Interviewer: The target is a DUF2442 domain-containing protein from Clostridium perfringens: MSHIFLGVAPLDGYLLKFYLNSGGFALLDMKPFLEQGDFIILKDLKLFKTVKLDELQGIEWDSVNLSLSRDTIIANMY

The starting antibody Fv, with heavy (HC) and light (LC) chains each numbered sequentially, is: VH: EVQLQQSGAELVKPGASVKISCKASGYVRIYAPSNWVKQSRGKSLEWIGYIIPYTGNTNYNQRFKGKATLTVDKSSSTAYIQLNSLTSEDSAVYYCARNHHPDSPIIAYWGQGTSVTVSS VL: DIVMTQTTSSLSASLGDRVTISCRASQDISNKLNWYQQKPDGTVKLLLYYADLLASGVPSRFSGSGSGTDYSLTISNLEPEDIATYYCQQGYSLPVTFGGGTKLEIK

Predicted complex (target, then binder):
Amino acid sequence: MSHIFLGVAPLDGYLLKFYLNSGGFALLDMKPFLEQGDFIILKDLKLFKTVKLDELQGIEWDSVNLSLSRDTIIANMY
Amino acid sequence: EVQLQQSGAELVKPGASVKISCKASGYVRIYAPSNWVKQSRGKSLEWIGYIIPYTGNTNYNQRFKGKATLTVDKSSSTAYIQLNSLTSEDSAVYYCARNHHPDSPIIAYWGQGTSVTVSS
Amino acid sequence: DIVMTQTTSSLSASLGDRVTISCRASQDISNKLNWYQQKPDGTVKLLLYYADLLASGVPSRFSGSGSGTDYSLTISNLEPEDIATYYCQQGYSLPVTFGGGTKLEIK
Repeated sequence: MSHIFLGVAPLDGYLLKFYLNSGGFALLDMKPFLEQGDFIILKDLKLFKTVKLDELQGIEWDSVNLSLSRDTIIANMY
Repeated sequence: EVQLQQSGAELVKPGASVKISCKASGYVRIYAPSNWVKQSRGKSLEWIGYIIPYTGNTNYNQRFKGKATLTVDKSSSTAYIQLNSLTSEDSAVYYCARNHHPDSPIIAYWGQGTSVTVSS
Repeated sequence: DIVMTQTTSSLSASLGDRVTISCRASQDISNKLNWYQQKPDGTVKLLLYYADLLASGVPSRFSGSGSGTDYSLTISNLEPEDIATYYCQQGYSLPVTFGGGTKLEIK
């Protein structure tokens, strides 16, 4: 059974909430990613909050050319 | 909305080299691999390798090392494959194809293909 | 290298039929399996990714299933535009490898 992400919402503390087709949700803690490479710029909350789903079940921050794949989200969400 | 436009068909003699271009337009992720794929007439698809546009880093299928060289021009969003020492076995359609995410194995966008015919 | 096997190279069916195309990997690929459609003119597009997720714009009559080493693509209610060759592709490890393809014809 595959989770289908219906939406993503930024929460306080650099968390992302994913709404699932099952009716529940999952959380991704972005803090570990914000210590790595180009993702450091997302510590700016204004930029962090621009997150949205992309067309292949990942997420993106278009204005800064950053993304995470579905693989990475699934591997790290709880 | 990524679109990949490849250069036109090539008719070349054995022993020559050919260079095929692939220009990307639309929203392009600069860390996502730019792949090249070969398809001989009536046969399956063979992955040649990829290049990461931002870094220039390459990964080649061992079967194509020495045959193919992958390069990019970041300023024009154009990837290239050069095929050397051509023989009739290199006659094929060559596709460029891009991953959607740099950290995912999904090759999402495909060019129209470029036919290379090697004849004597 | 991971070998991808599509044992059926050619398949003939009628409009409105349901068809299933099989793909087997030489090892467990953990659902990192994509499906592509290649039209007769050579155009290639992504149909499914992660074994069972539809790519954007792909009709819901296409579906995928499987896990581990065994995967399948199902097309329900065949339409004329489904005349194409279908390839599976593993994304688990390099080198990227494709199945041999299954050519679908409508009789």

Designer: All structures and binding outcomes here are computed predictions, not measurements.

Interviewer: HC His100 in CDR-H3 rests on target Glu55 and Leu56, while LC Ala55 makes no steady contact. What do HC p.His100Tyr and LC p.Ala55Val do?

Designer: The predicted effect is strongly positive, making this the running best. Tyr100 covers target Asp54 too and hydrogen-bonds to the Glu55 backbone; Val55 only grazes Leu56. The larger ring probably fits this strand better, though neither mutation is tested alone.

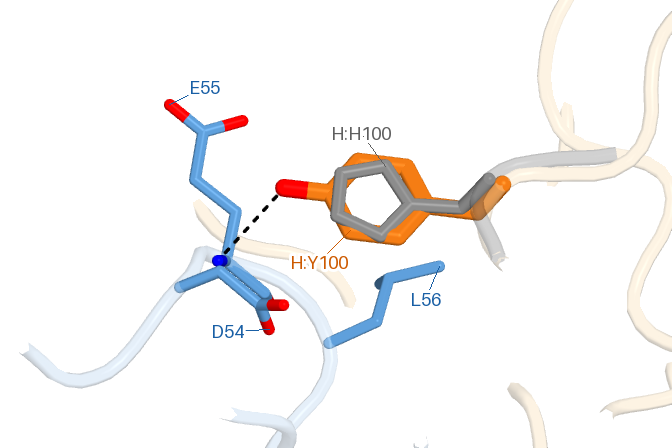
HC p.His100Tyr beside target Asp54, Glu55 and Leu56, with the old side chain gray, the new orange and the target blue. These views use one predicted model apiece and draw its polar contacts as dashes; the discussion ignores those that don't recur across predictions.

Interviewer: HC Tyr31 in CDR-H1 hydrogen-bonds to target Asp38. And HC p.Tyr31Arg?

Designer: It has a large positive predicted effect and is carried forward. Arg31 forms a salt bridge with target Asp38 and hydrogen-bonds to Asn65. A long, positive side chain seems well suited to reaching both.

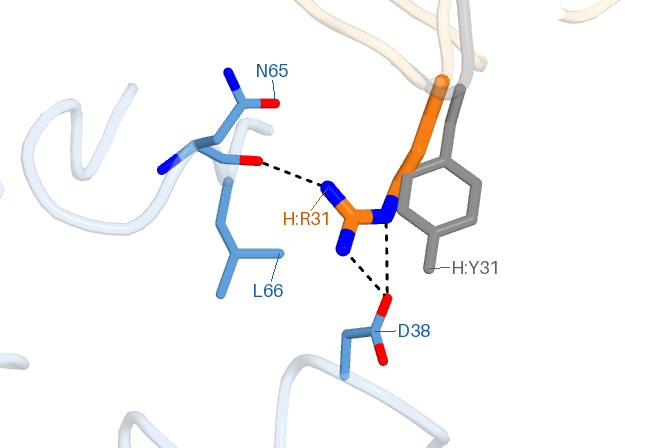
HC p.Tyr31Arg near target Asp38 and Asn65.

Interviewer: LC Tyr49 lies against target Leu56; LC Tyr50 touches Arg70 and hydrogen-bonds to Asp71. What about LC p.Tyr49Arg with p.Tyr50Lys?

Designer: Strongly negative, by prediction. Lys50 pairs with target Asp71, but Arg49 sits near the like-charged Arg70. Repulsion and lost aromatic packing may outweigh the salt bridge.

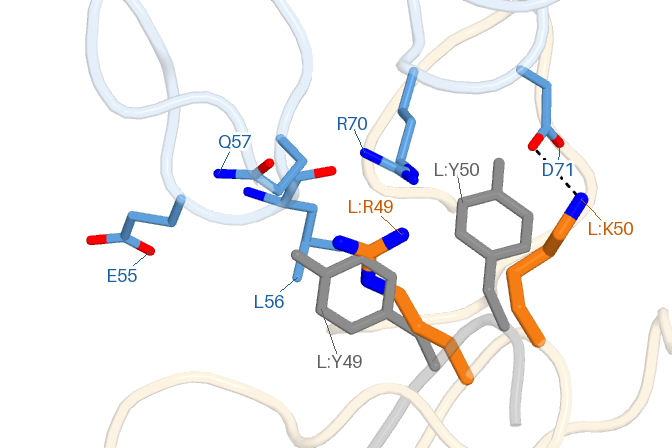
LC p.Tyr49Arg and p.Tyr50Lys near target Leu56, Arg70 and Asp71.

Interviewer: HC Tyr27 contacts target Asp62 and Asn65, and LC Asp52 hydrogen-bonds to target Ser2. How do HC p.Tyr27Val and LC p.Asp52Leu fare?

Designer: The predicted effect is negative. Val27 merely brushes target Asp62, and Leu52 brushes Ser2. Neither side chain can hydrogen-bond, which probably matters on these polar loops.

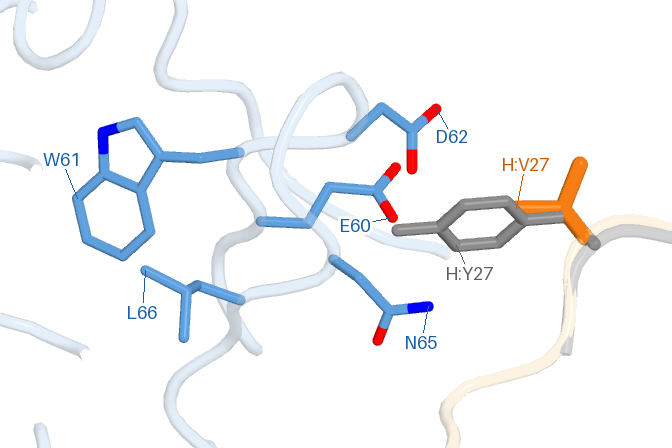
HC p.Tyr27Val near target Asp62 and Asn65.

Interviewer: HC Arg31 holds target Asp38, HC Tyr100 covers Asp54 through Leu56, and HC His101 bonds to Asp54 while touching Leu56 and Ser69. Suppose HC p.Arg31His, p.Tyr100Gln and p.His101Asn?

Designer: That has a sharply negative predicted effect. Gln100 and Asn101 find hydrogen bonds to target Asp54 and Ser67, but His31 loses the salt bridge. The new bonds apparently cannot replace that pairing and the rings' coverage.

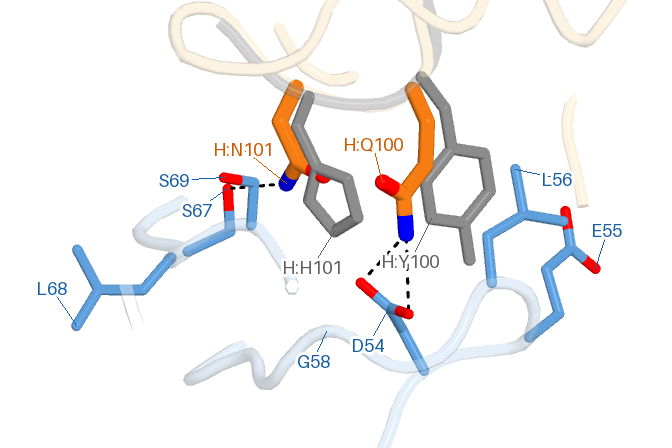
HC p.Tyr100Gln and p.His101Asn near target Asp54, Leu56, Ser67 and Ser69.

Interviewer: HC Tyr54 grazes target Asp38; HC Asp103 hydrogen-bonds to target Ser69 and Thr72. What follows from HC p.Tyr54Phe and p.Asp103Tyr?

Designer: A large negative predicted effect. Phe54 remains marginal, while Tyr103 loses those hydrogen bonds, and HC Ser104 releases target Asp71. A bulky ring likely cannot mimic a compact carboxylate between two hydroxyls.

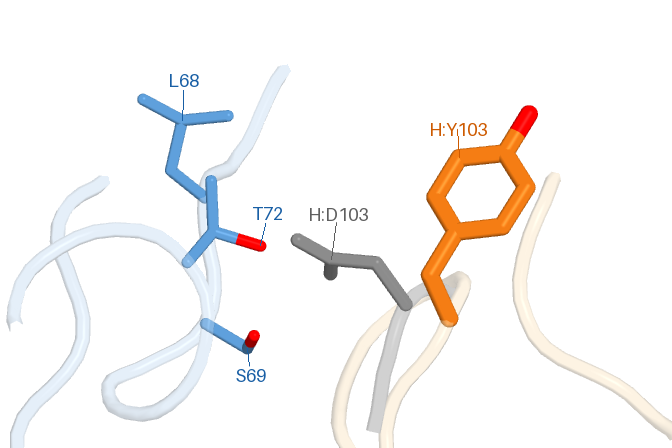
HC p.Asp103Tyr near target Ser69 and Thr72.

Interviewer: HC Arg29 forms salt bridges with target Asp54 and Glu60, HC Ser34 has no stable contact, and HC Ala108 skims target Leu56. What about HC p.Arg29Lys, p.Ser34Met and p.Ala108Tyr?

Designer: The predicted effect is positive, and all three join the running best. Lys29 keeps both bridges and touches target Ser67, Tyr108 packs against Leu56, and Met34 makes no steady contact. Covering the hydrophobic leucine may help, but the credit cannot be divided.

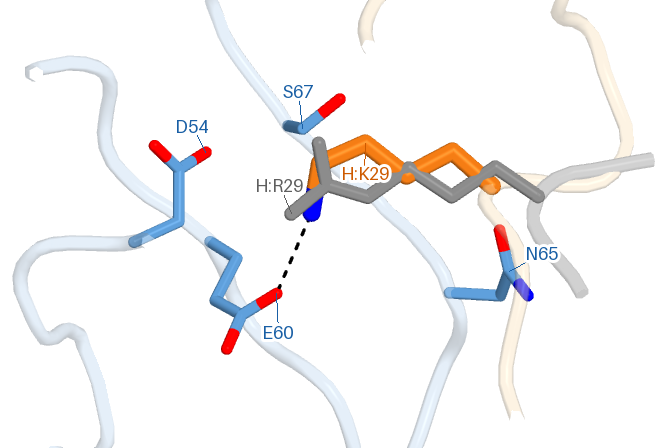
HC p.Arg29Lys near target Asp54, Glu60 and Ser67.

Interviewer: The HC Val28 backbone bonds to target Asn65, HC Asp103 to Ser69 and Thr72, and HC Tyr109 grazes Glu55. And HC p.Val28Phe, p.Asp103Asn and p.Tyr109Arg?

Designer: Their predicted effect is heavily negative. Arg109 gains a salt bridge to target Glu55, but Phe28 loses contact and Asn103 loses the hydrogen bonds. Asparagine matches aspartate in size, so charge may matter there.

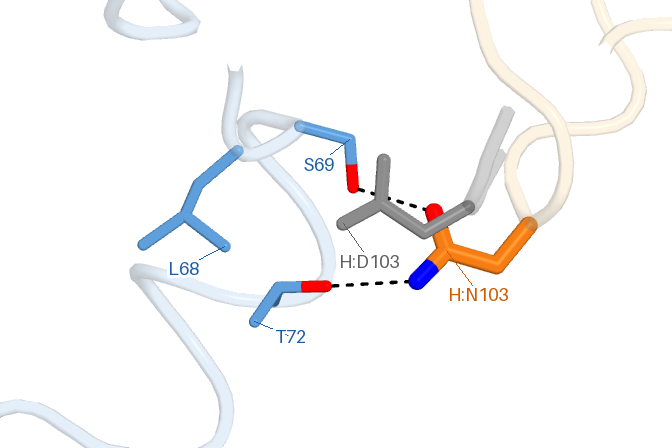
HC p.Asp103Asn near target Ser69 and Thr72.

Interviewer: HC Tyr100 and Tyr108 both cover target Leu56, and LC Asp52 bonds to target Ser2. How about HC p.Tyr100His and p.Tyr108Leu with LC p.Asp52Ser?

Designer: The prediction is a strongly negative effect. His100 and Leu108 still touch target Leu56, but Ser52 loses its bond, and HC Asp103 loses one to Ser69. Smaller side chains may support CDR-H3 less well.

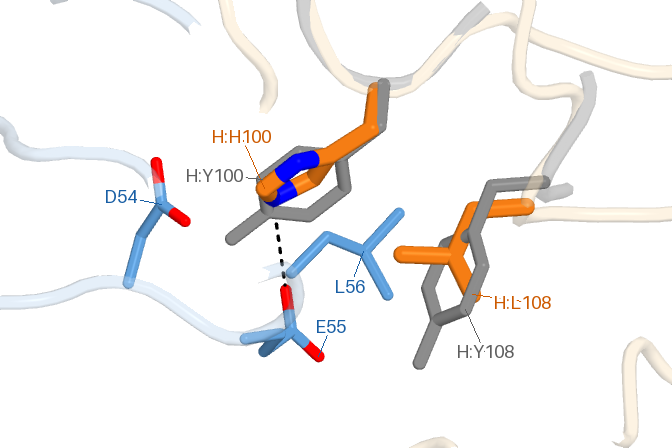
HC p.Tyr100His and p.Tyr108Leu near target Asp54, Glu55 and Leu56.

Interviewer: HC Tyr54 skims target Asp38, HC His101 bonds to Asp54, and HC Pro102 brushes Ser67. What do HC p.Tyr54Arg, p.His101Phe and p.Pro102Ala give?

Designer: A markedly negative predicted effect. Arg54 pairs with target Asp38 and Phe101 packs more widely, but the bond to Asp54 disappears and Ala102 makes no steady contact. That lost bond, or a looser loop without proline, could outweigh the gains.

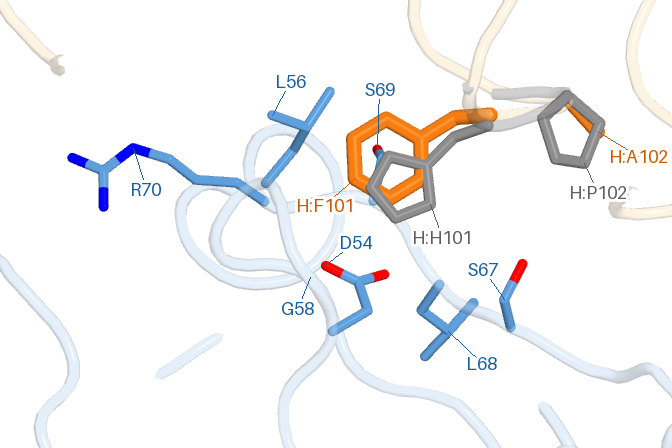
HC p.His101Phe and p.Pro102Ala near target Asp54, Ser67 and Ser69.

Interviewer: HC Arg31 pairs with target Asp38, HC Asp103 bonds to Ser69 and Thr72, and HC Tyr108 meets Leu56. Consider HC p.Arg31Thr, p.Asp103Val and p.Tyr108Phe.

Designer: The predicted effect is severely negative, and the complex cannot be placed reliably. Removing two charged anchors together is a plausible cause.

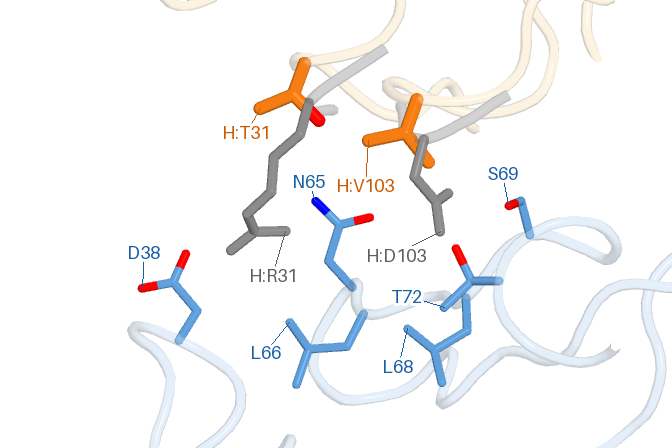
HC p.Arg31Thr and p.Asp103Val near target Asp38, Asn65, Ser69 and Thr72.

Interviewer: HC Val28 bonds through its backbone to target Asn65; HC Lys29 bridges Asp54 and Glu60. What of HC p.Val28Ser and p.Lys29Arg?

Designer: Here the predicted effect is strongly negative. Arg29 pairs only with target Glu60, and HC Ser28 and Ile30 lose their bonds to Asn65. Arginine made both bridges earlier, so losing valine may be unsettling CDR-H1.

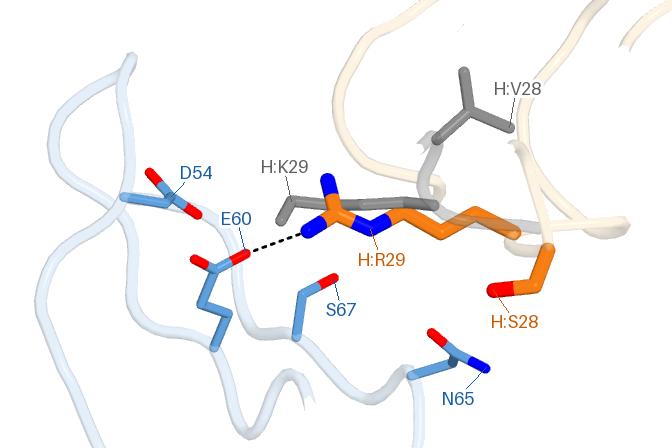
HC p.Val28Ser and p.Lys29Arg near target Asp54, Glu60 and Asn65.

Interviewer: LC Leu53 in CDR-L2 touches target Ser2 and Arg70. And LC p.Leu53Ile?

Designer: The predicted effect is essentially neutral, so the running best stands. Ile53 keeps both contacts and adds target Ile4. Either hydrophobic shape seems to serve.

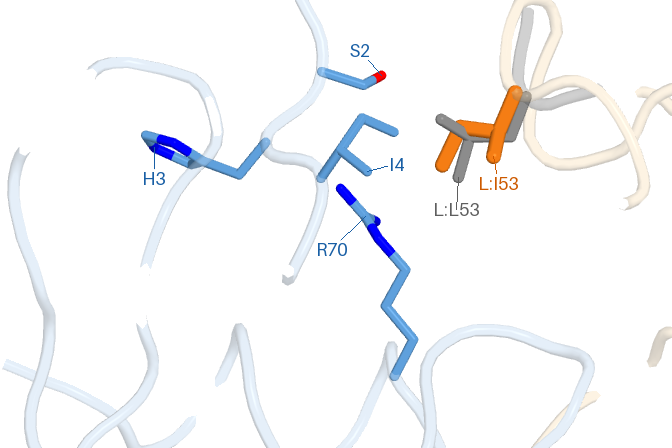
LC p.Leu53Ile near target Ser2, Ile4 and Arg70.

Interviewer: HC Tyr27 rests on target Asp62 and Asn65, HC Tyr100 on Asp54 through Leu56. What happens with HC p.Tyr27Ile and p.Tyr100Ser?

Designer: The effect is predicted to be very negative. Ile27 loses contact, Ser100 hardly reaches target Leu56, and CDR-H1 loses backbone bonds to Asn65. New LC contacts with target Glu55 and Leu56 apparently cannot replace the two rings.

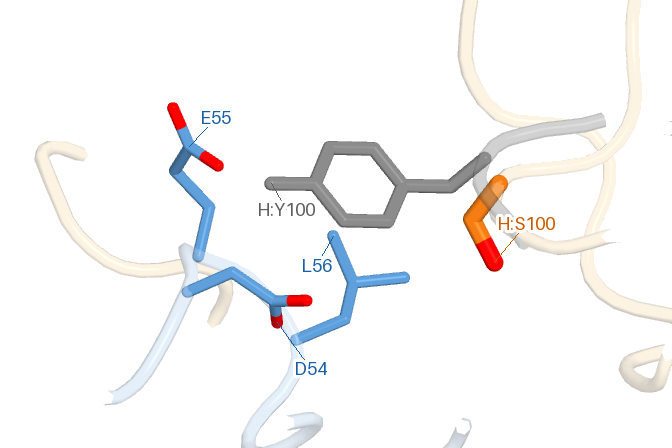
HC p.Tyr100Ser near target Asp54, Glu55 and Leu56.

Interviewer: HC His101 hydrogen-bonds to target Asp54, HC Ser104 to Asp71. What about HC p.His101Leu and p.Ser104His?

Designer: The predicted effect is strongly negative, with no trustworthy binding arrangement to inspect. Leucine cannot donate the side-chain bond, and histidine may crowd the serine's site.

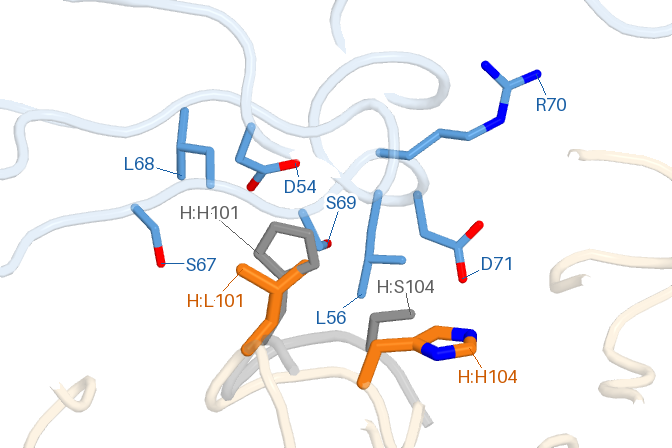
HC p.His101Leu and p.Ser104His near target Asp54, Ser69 and Asp71.

Interviewer: HC Ile30 contacts target Asn65, HC Asp103 bonds to Ser69 and Thr72, and LC Tyr50 now only grazes Asp71. And HC p.Ile30Leu and p.Asp103Tyr with LC p.Tyr50Phe?

Designer: Together they have a large negative predicted effect. Leu30 preserves its contacts and Phe50 packs against target Asp71, but Tyr103 again forfeits the hydrogen bonds, the likeliest cause.

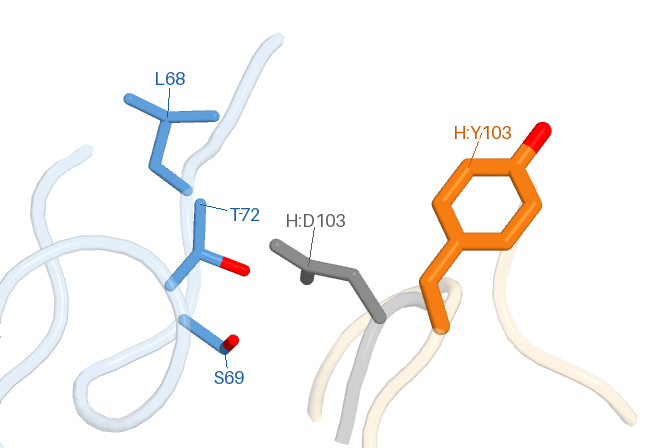
HC p.Asp103Tyr beside target Leu68, Ser69 and Thr72.

Interviewer: With HC Asp103 bonded to target Ser69 and Thr72, and HC Tyr109 brushing Glu55, what do HC p.Asp103Phe and p.Tyr109Lys do?

Designer: Their predicted effect is deeply negative, and no dependable pose emerges. Phenylalanine offers those hydroxyls no side-chain hydrogen bond, which may explain it.

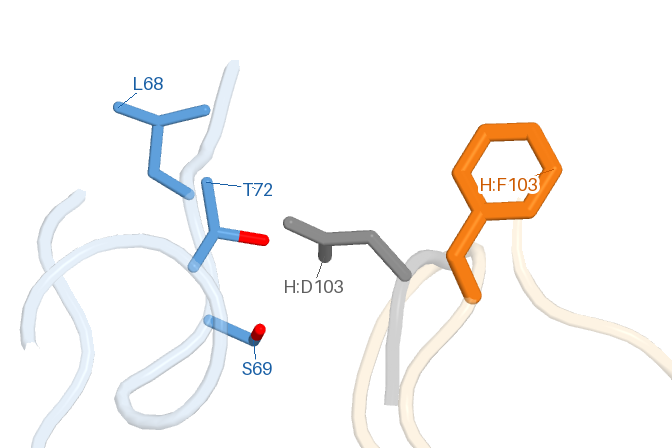
HC p.Asp103Phe, overlaid on the earlier design's pose, near target Ser69 and Thr72.

Interviewer: Which design is best overall?

Designer: The one carrying HC p.Arg29Lys, p.Tyr31Arg, p.Ser34Met, p.His100Tyr and p.Ala108Tyr with LC p.Ala55Val. Its interface is confidently modelled, and its predicted effect relative to the start is strongly positive: VH: EVQLQQSGAELVKPGASVKISCKASGYVKIRAPMNWVKQSRGKSLEWIGYIIPYTGNTNYNQRFKGKATLTVDKSSSTAYIQLNSLTSEDSAVYYCARNYHPDSPIIYYWGQGTSVTVSS VL: DIVMTQTTSSLSASLGDRVTISCRASQDISNKLNWYQQKPDGTVKLLLYYADLLVSGVPSRFSGSGSGTDYSLTISNLEPEDIATYYCQQGYSLPVTFGGGTKLEIK

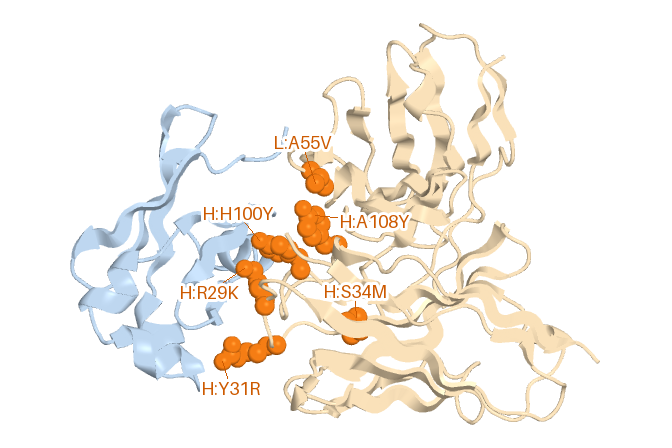
The whole final complex, target pale blue and binder pale orange, with side chains differing from the start as orange spheres.

Interviewer: What does this target want from a binder?

Designer: The predictions favor positive charges facing its acids: HC Arg31 at target Asp38, HC Lys29 at Asp54 and Glu60, and LC Lys32 at Asp71. They favor aromatic cover on target Leu56 from HC Tyr100, HC Tyr108 and LC Tyr49, and a CDR-H1 that keeps Tyr27 and Val28 against the target's Asp62 and Asn65.

They also favor compact hydrogen-bonding residues: HC His101 at target Asp54, HC Ser104 at Asp71, LC Asp52 at Ser2, and especially HC Asp103 at Ser69 and Thr72. Every design replacing that aspartate fares far worse in prediction, though each carries other mutations.

They disfavor shrinking the interface rings, placing positive charge near target Arg70, and trading established hydrogen bonds for extra packing or a salt bridge elsewhere.